An arginine gives this binding site its character. It is a long, positively charged side chain on a strand, and its neighbors are mostly greasy or aromatic. The target is the phage head closure protein from *Ileibacterium valens*; proteins of this family help join the viral head to the tail. Everything said here about structure or binding was computed, and nothing was measured at the bench.

Target sequence: MEIALLNQRILIQLRTAFTDELGNHGSTWEDYYSCAATISNESGAPNQTAGIYENPAEIAFTIRYCKAALGIDPMLHRVVFNNQNYQILTVDHQSYKGDWIKISCKKEPA

Starting binder, a 92-residue minibinder: GPPTPAEEAARLSPEQRERLERNLRALLDFARKEPSEDDSEEVVAFKRKYKKPLRKFEALDGDAIIEALLGPKGGPELRAAYIEFNYLRNLQ

This is the structural model for those sequences.
Amino acid sequence: MEIALLNQRILIQLRTAFTDELGNHGSTWEDYYSCAATISNESGAPNQTAGIYENPAEIAFTIRYCKAALGIDPMLHRVVFNNQNYQILTVDHQSYKGDWIKISCKKEPA
Amino acid sequence: GPPTPAEEAARLSPEQRERLERNLRALLDFARKEPSEDDSEEVVAFKRKYKKPLRKFEALDGDAIIEALLGPKGGPELRAAYIEFNYLRNLQ
């Protein structure tokens, strides 16, 4: 039985860059869009080629179709939920035909 | 401390890097073309807004454009354009 968590609040963040007062460059996260999401477990097929185990997707966040969501990029954005950071692997705009967007993620290391 | 733009670019897999570079090239090609009669008002506004500011990125190779995207100087403008480009191409 797959369990889905309805109406959960998530925060989507955007990677940005800064220069400190010494001229050093770094990267950080700024708030991009906060919204309600349906949260579901994601079934990922492990890649076991050469004995290496890969489990790419763990969790999905399904959100309303909107302008902010259409701009999300897997390499520029991340999701924050329940004090956990999630790396975005894919963003599916097509399966739900303008109603929903599904963001498939894996948990970032602590 | 937080990772640098070069360190973040180096963490990308070869497949992720190729996809990102391809998408950034598509952005630059899209932004530099003159508006056409078939372009929506949003597309016309995008091309007018970004044609000049994005010219400085056209000569960068794959690693350099990714580092520019993630970096502090040109990056905010390139990131904003890329996000808006994603919006425009993903409209239903």

The arginine is target Arg15. Around it lie Leu14, Ala17, Phe18 and Tyr32, with His25 and Ser27 at one end and a helix and loop carrying Lys67, Leu70, Gly71, Asp73, Met75 and Leu76 at the other. In the starting model, binder Glu8 formed a salt bridge with Arg15, Pro2 covered Phe18, and Pro72 sat against Ala17 and His25. The binder's fifth helix supplied the rest: Arg79, Tyr82, Ile83, Asn86, Tyr87 and Asn90. Each mutant below was compared with the running best at that point.

## Mutant 1: Glu15Tyr

Glu15 sits on the binder's second helix and had no steady contact with the target. The swap put a large aromatic ring in place of a charged, solvent-facing side chain. It was disfavored by the calculation, so the starting design remained the running best. Tyr15 found no steady target contact either. The contacts therefore don't explain the drop, though an exposed ring may simply suit water less well than a carboxylate.

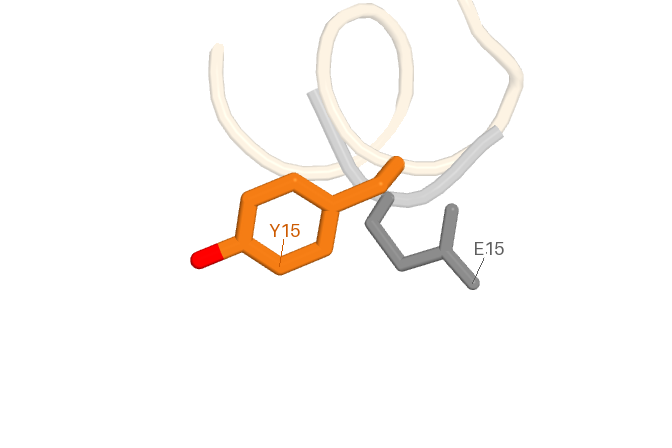
Close-up of Glu15Tyr, with the old side chain in gray and the new one in orange; no target residue (blue in these views) is close enough to be drawn. These views use one predicted model apiece and draw its polar contacts as dashes; some don't hold up in repeat predictions, and the text doesn't count them.

## Mutant 2: Pro5Tyr with Leu70Met

Two swaps came together here. Pro5, on the first helix, only grazed target His25. Leu70, on the binder's fourth helix, lay near target Arg15, Ala17 and Leu76 without pressing firmly on any of them. The pair scored below the running best, which was kept. Tyr5 made only light contact with His25, Gly26 and Ser27, while Met70 settled against Arg15. Elsewhere, Ile83 gained contact with Leu76, but the backbone hydrogen bond between binder Pro3 and target Ser27 disappeared. That loss may have outweighed the new contacts, and the model can't say which swap was responsible.

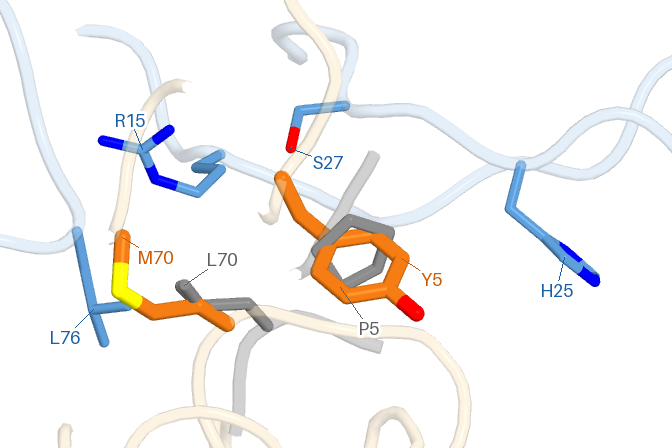
Close-up of Pro5Tyr and Leu70Met, with target Arg15, His25, Ser27 and Leu76.

## Mutant 3: Leu91Ser

Leu91 lies near the end of the fifth helix, at the rim of the interface, where it made only slight contact with target Tyr65 and Leu70. The swap traded a greasy side chain for a small polar one. The calculation favored it, and Ser91 was carried forward in the new running best. Its contacts were just as light as before, now reaching Lys97 as well as Tyr65 and Leu70. The likely reason is polarity: a side chain that buries little against the target may do better if it is comfortable in water.

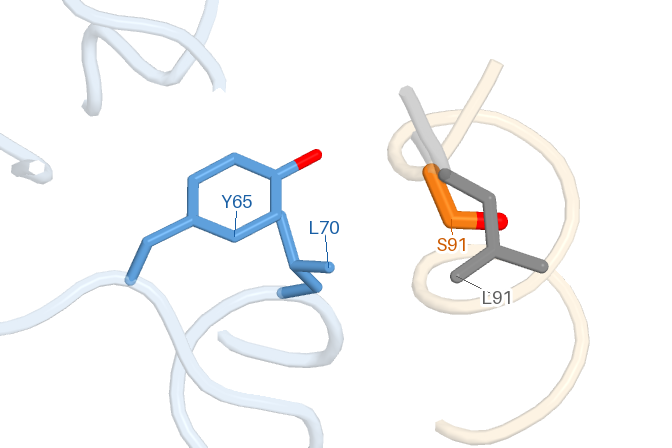
Close-up of Leu91Ser, with target Tyr65 and Leu70.

## Mutant 4: Glu8Gln

Glu8, on the first helix, lay against target Arg15 and paired its negative charge with the arginine's positive one. Glutamine is nearly the same size but neutral. This mutant scored far below the running best and was dropped. Gln8 hydrogen-bonded to Arg15 and Ser27, but the salt bridge and the close packing on Arg15 were both gone. So were three contacts elsewhere: Pro3's backbone bond to Ser27, Pro5's packing on His25, and Asn86's bond to the backbone of target Gly71. With charge pairing and packing lost together, the contacts don't show which mattered more.

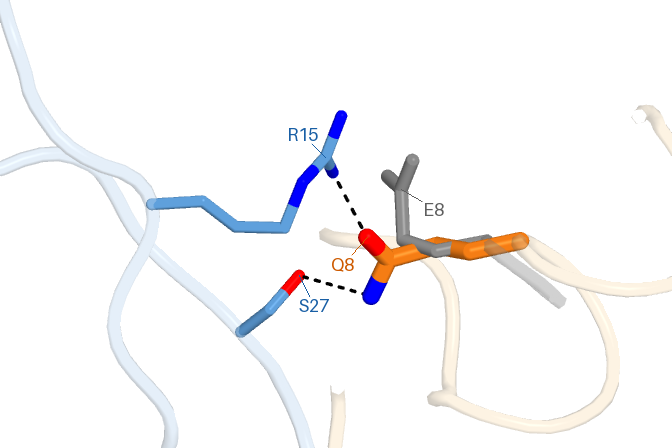
Close-up of Glu8Gln, with target Arg15 and Ser27.

## Mutant 5: Pro2Val

Pro2 is in the loop at the binder's start, where it covered the ring of target Phe18. Valine is also nonpolar and of similar size. Even so, the swap was disfavored, and Pro2 stayed. Val2 moved off Phe18 and rested on Gly26 and Ser27 instead, while the neighboring Pro3 lost its backbone hydrogen bond to Ser27. A plausible reading is that giving up nonpolar contact with an aromatic ring, along with that bond, cost more than the new contacts returned.

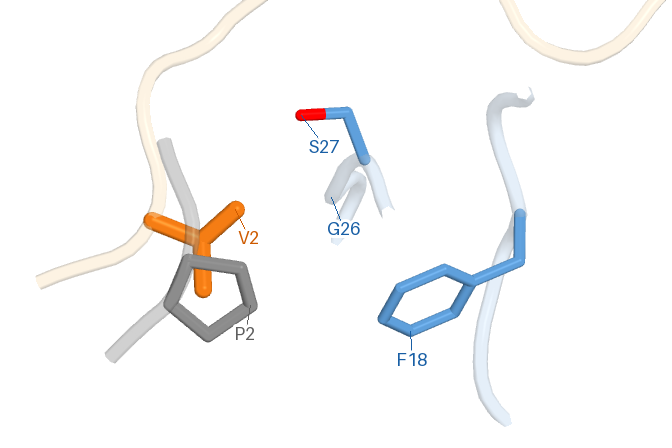
Close-up of Pro2Val, with target Phe18, Gly26 and Ser27.

## Mutant 6: Glu8Val with Leu78Phe

This mutant returned to position 8, where Glu8 still packed on target Arg15 and formed its salt bridge, and replaced it with a neutral, branched side chain. The second swap, Leu78Phe on the fifth helix, changed a residue with no steady target contact. Together they scored above the running best and were both carried forward. Val8 kept the packing on Arg15 without the salt bridge, and Arg79 gained a hydrogen bond to the backbone of Arg15. One inference is that nonpolar contact with the long arginine side chain can stand in for charge pairing, but Phe78 may have contributed some or all of the gain.

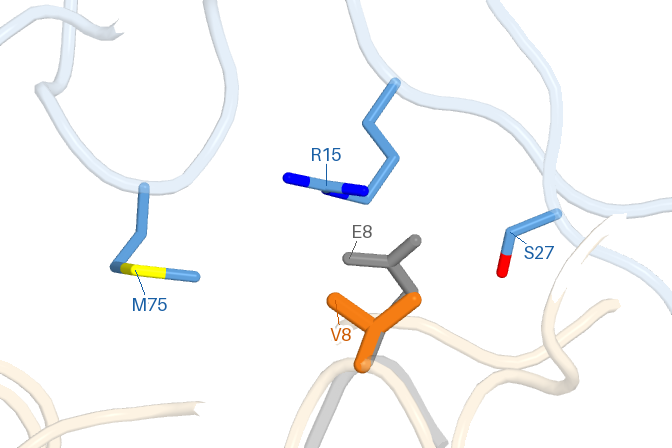
Close-up of Glu8Val, with target Arg15, Ser27 and Met75.

## Mutant 7: Gly74Glu

Gly74 is at the start of the fifth helix, away from the target. The swap gave this position a charged side chain where there had been none. It was favored by the calculation, and Glu74 joined the running best. The new side chain made no steady contact with the target. Further along the helix, Tyr87 gained a backbone hydrogen bond with target Leu70. Any benefit was therefore indirect; glycine is flexible, and a larger residue may have steadied the helix.

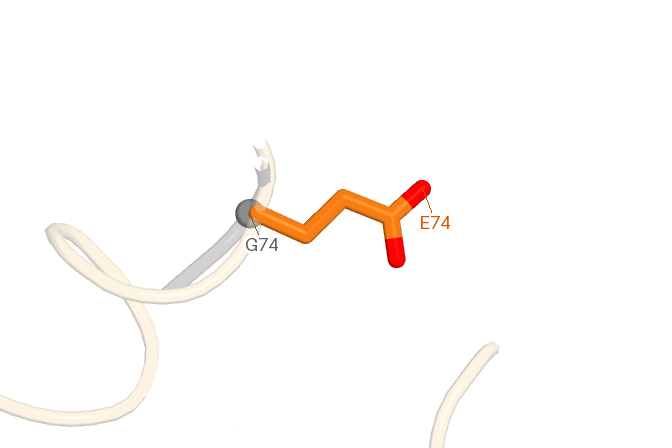
Close-up of Gly74Glu; no target residue is close enough to be drawn.

## Mutant 8: Arg19Tyr

Arg19, on the second helix, only brushed target Leu89. Tyrosine offered an aromatic ring and a hydroxyl in place of the positive charge. The score was level with the running best, so the swap was not adopted. In the model, Tyr19 hydrogen-bonded to Asp73 and packed on Met75. These look like real additions, yet they brought no predicted advantage, and the contacts don't show what offset them.

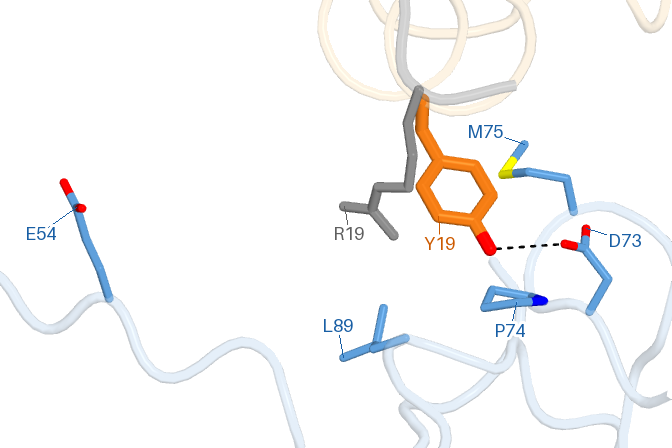
Close-up of Arg19Tyr, with target Glu54, Asp73, Pro74, Met75 and Leu89.

## Mutant 9: Pro72Gly with Ser91Asn

Pro72, in the loop before the fifth helix, was wedged against target Ala17, Phe18 and His25. Ser91 touched Tyr65, Leu70 and Lys97 lightly. The double mutant fell far below the running best, and neither swap was kept. Gly72 retained only a slight touch on Ala17. Asn91 gained a hydrogen bond to Tyr65 and packed on Leu70, while the backbone of Gln92 lost its bond to Lys97. Losing proline's nonpolar bulk is a likely cause, but the pairing leaves the blame unsettled.

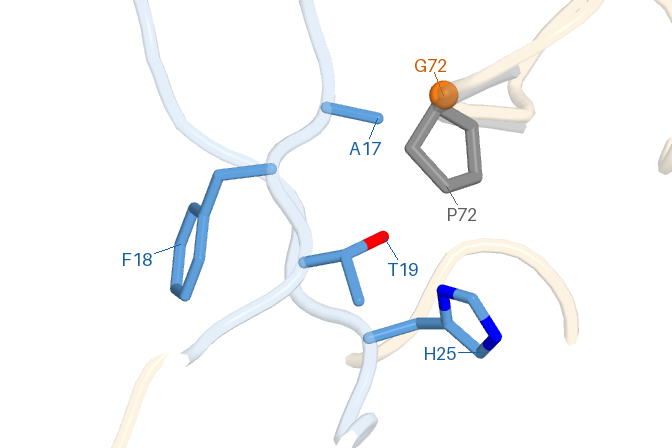
Close-up of Pro72Gly, with target Ala17, Phe18, Thr19 and His25.

## Mutant 10: Gly71Ile

Binder Gly71, next to Pro72 in the same loop, came close to target Ala17 but made little contact. Isoleucine added a bulky, branched side chain at this tight spot. The calculation disfavored it heavily, and the glycine stayed. The model no longer placed the binder reliably on the target, so there are no new contacts to interpret. The simplest inference is size: the loop seems to have little room for a side chain here.

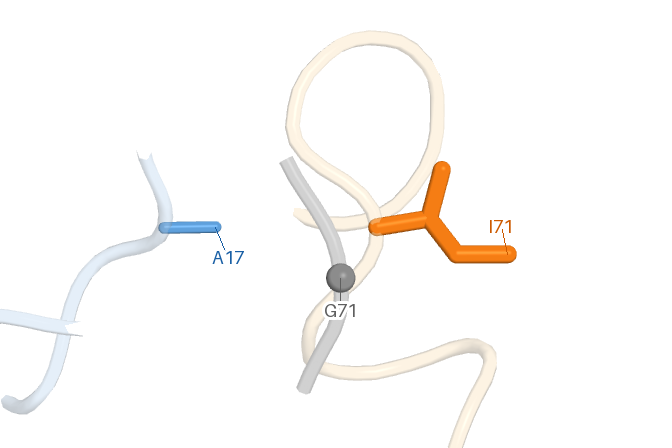
Close-up of Gly71Ile, with target Ala17.

## Mutant 11: Leu70Phe with Pro72Gly

Binder Leu70 sat loosely by target Arg15, Ala17 and Leu76, and Pro72 again covered Ala17, Phe18 and His25. The swaps enlarged the first side chain and removed the second. This combination also scored far below the running best. Phe70 did pack on Arg15 and Leu76, but Gly72 barely reached Ala17, Pro5 came away from Gly26, and Leu69 lost its hold on Leu76. The new aromatic contacts apparently didn't compensate for the nonpolar surface lost, although neither swap was tested alone.

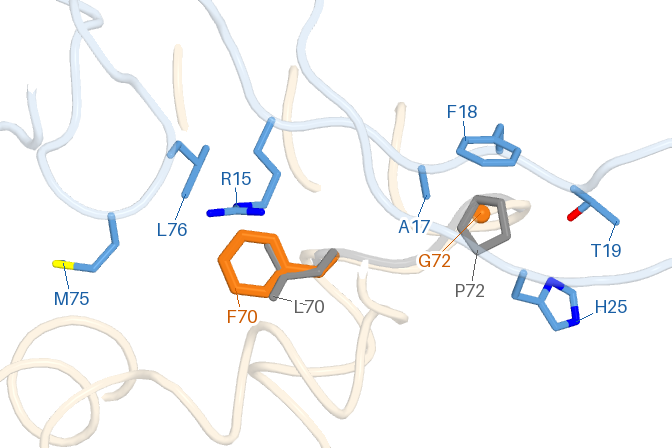
Close-up of Leu70Phe and Pro72Gly, with target Arg15, Ala17, Phe18, Thr19, His25, Met75 and Leu76.

## Mutant 12: Glu15Leu

Glu15, still without a steady target contact, was this time replaced by a nonpolar side chain smaller than tyrosine. The result was a tie with the running best, which was left unchanged. Leu15 made only a glancing contact with target Glu54. With so little touching the target before or after, a small effect is unsurprising.

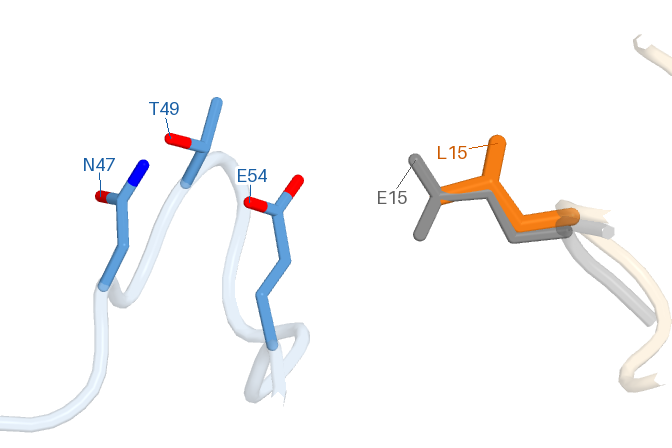
Close-up of Glu15Leu, with target Asn47, Thr49 and Glu54.

## Mutant 13: Asn90Ser

Asn90, near the end of the fifth helix, hydrogen-bonded to the backbone of target Leu70 and to His93, and packed on both residues. Serine is also polar, but shorter. The swap was strongly disfavored, and Asn90 was retained. No dependable placement on the target came out of the model, so Ser90's contacts can't be read. Serine may be too short to make all of asparagine's contacts at once.

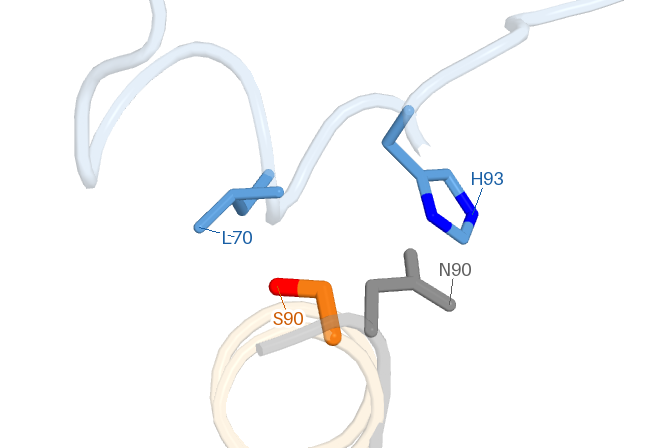
Close-up of Asn90Ser, laid onto the earlier design's pose, with target Leu70 and His93.

## Mutant 14: Gln16Asn

Gln16, on the second helix, packed on target Met75. Asparagine carries the same amide group on a shorter side chain. The calculation saw no real difference, so the running best stood. Asn16 still packed on Met75, which fits the unchanged score.

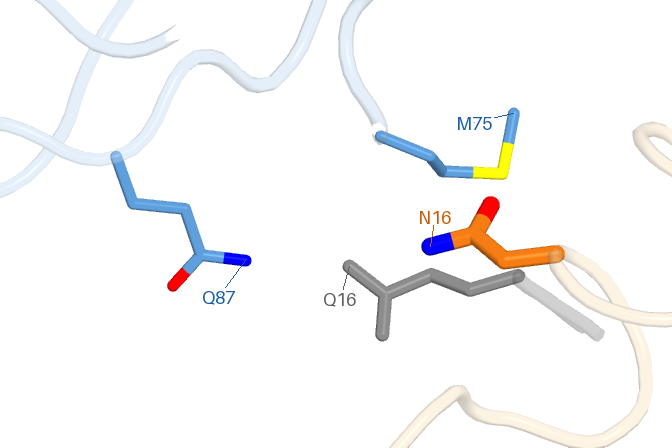
Close-up of Gln16Asn, with target Met75 and Gln87.

## Mutant 15: Ile83Met

Ile83, in the middle of the fifth helix, filled a pocket lined by target Leu14, Tyr32, Gly71 and His77. Methionine is nonpolar too, but longer and unbranched. It scored below the running best, and Ile83 was kept. Met83 touched Leu14, Leu76 and His77 but lost Tyr32 and Gly71. Arg79 lost its hydrogen bonds to Thr16 and to the backbone of Arg15, and Asn86 lost its bond to the backbone of Gly71. The different shape probably filled the pocket less well and disturbed its neighbors.

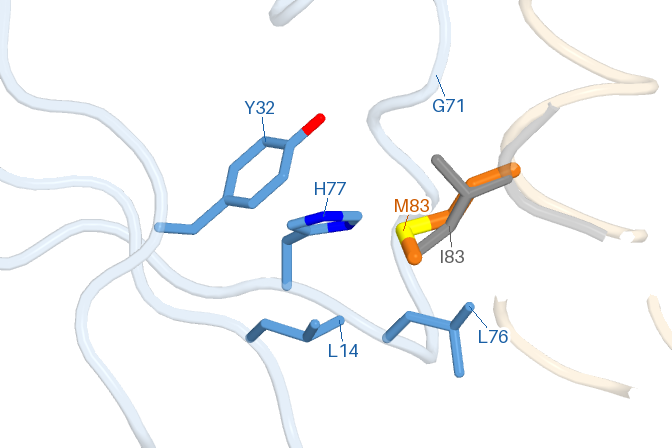
Close-up of Ile83Met, with target Leu14, Tyr32, Gly71, Leu76 and His77.

## Mutant 16: Gly71Pro

Binder Gly71, with its slight contact to target Ala17, was replaced once more, now by a rigid ring. The mutant landed far below the running best and was rejected. Again the model gave no trustworthy placement. Proline, like isoleucine, is bulkier than glycine, so a shortage of space remains a reasonable inference.

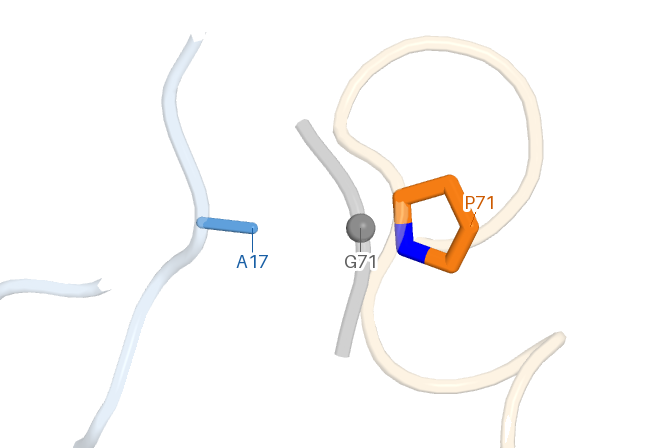
Close-up of Gly71Pro, with target Ala17.

## The final design

The overall best was the seventh mutant, which carries Glu8Val, Gly74Glu, Leu78Phe and Leu91Ser. It scored far above the starting design, and its predicted interface was confident.

Final binder: GPPTPAEVAARLSPEQRERLERNLRALLDFARKEPSEDDSEEVVAFKRKYKKPLRKFEALDGDAIIEALLGPKEGPEFRAAYIEFNYLRNSQ

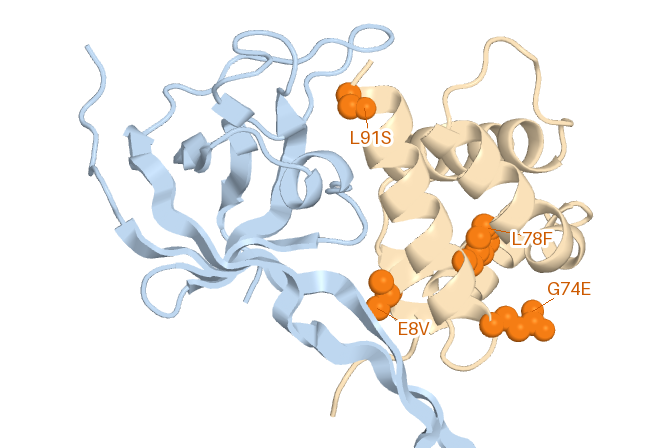
The whole final complex, with the target in pale blue, the binder in pale orange, and the side chains that differ from the start as orange spheres.

## What this target wants from a binder

The predictions favor a fifth helix that keeps a compact, branched nonpolar residue at position 83, for the pocket formed by target Leu14, Tyr32, Gly71 and His77, and asparagine at 90, for Leu70 and His93. Arg79, Tyr82, Asn86 and Tyr87 also carry modelled contacts on this helix, but none of them was varied, so their importance is unproven.

At the other end of the site, proline at position 2 was preferred to valine over Phe18. Proline at 72 appears valuable against Ala17, Phe18 and His25, though its replacement by glycine was only tried alongside other swaps. Position 71 should stay glycine, since both larger residues were strongly disfavored.

Facing Arg15, position 8 seems to need a side chain that packs on the arginine. Valine did this in a favored pair, whereas glutamine lost the packing and scored poorly. A negative charge there doesn't look essential, with the caveat that Phe78 arrived together with Val8.

Away from the core, the calculation favored serine at 91 and glutamate at 74. Positions 16 and 19 tolerated the single swap tried at each, and 15 accepted leucine but not tyrosine. The things to avoid are bulk at 71, lost nonpolar cover at 2 and probably 72, and a new contact bought at the expense of established ones.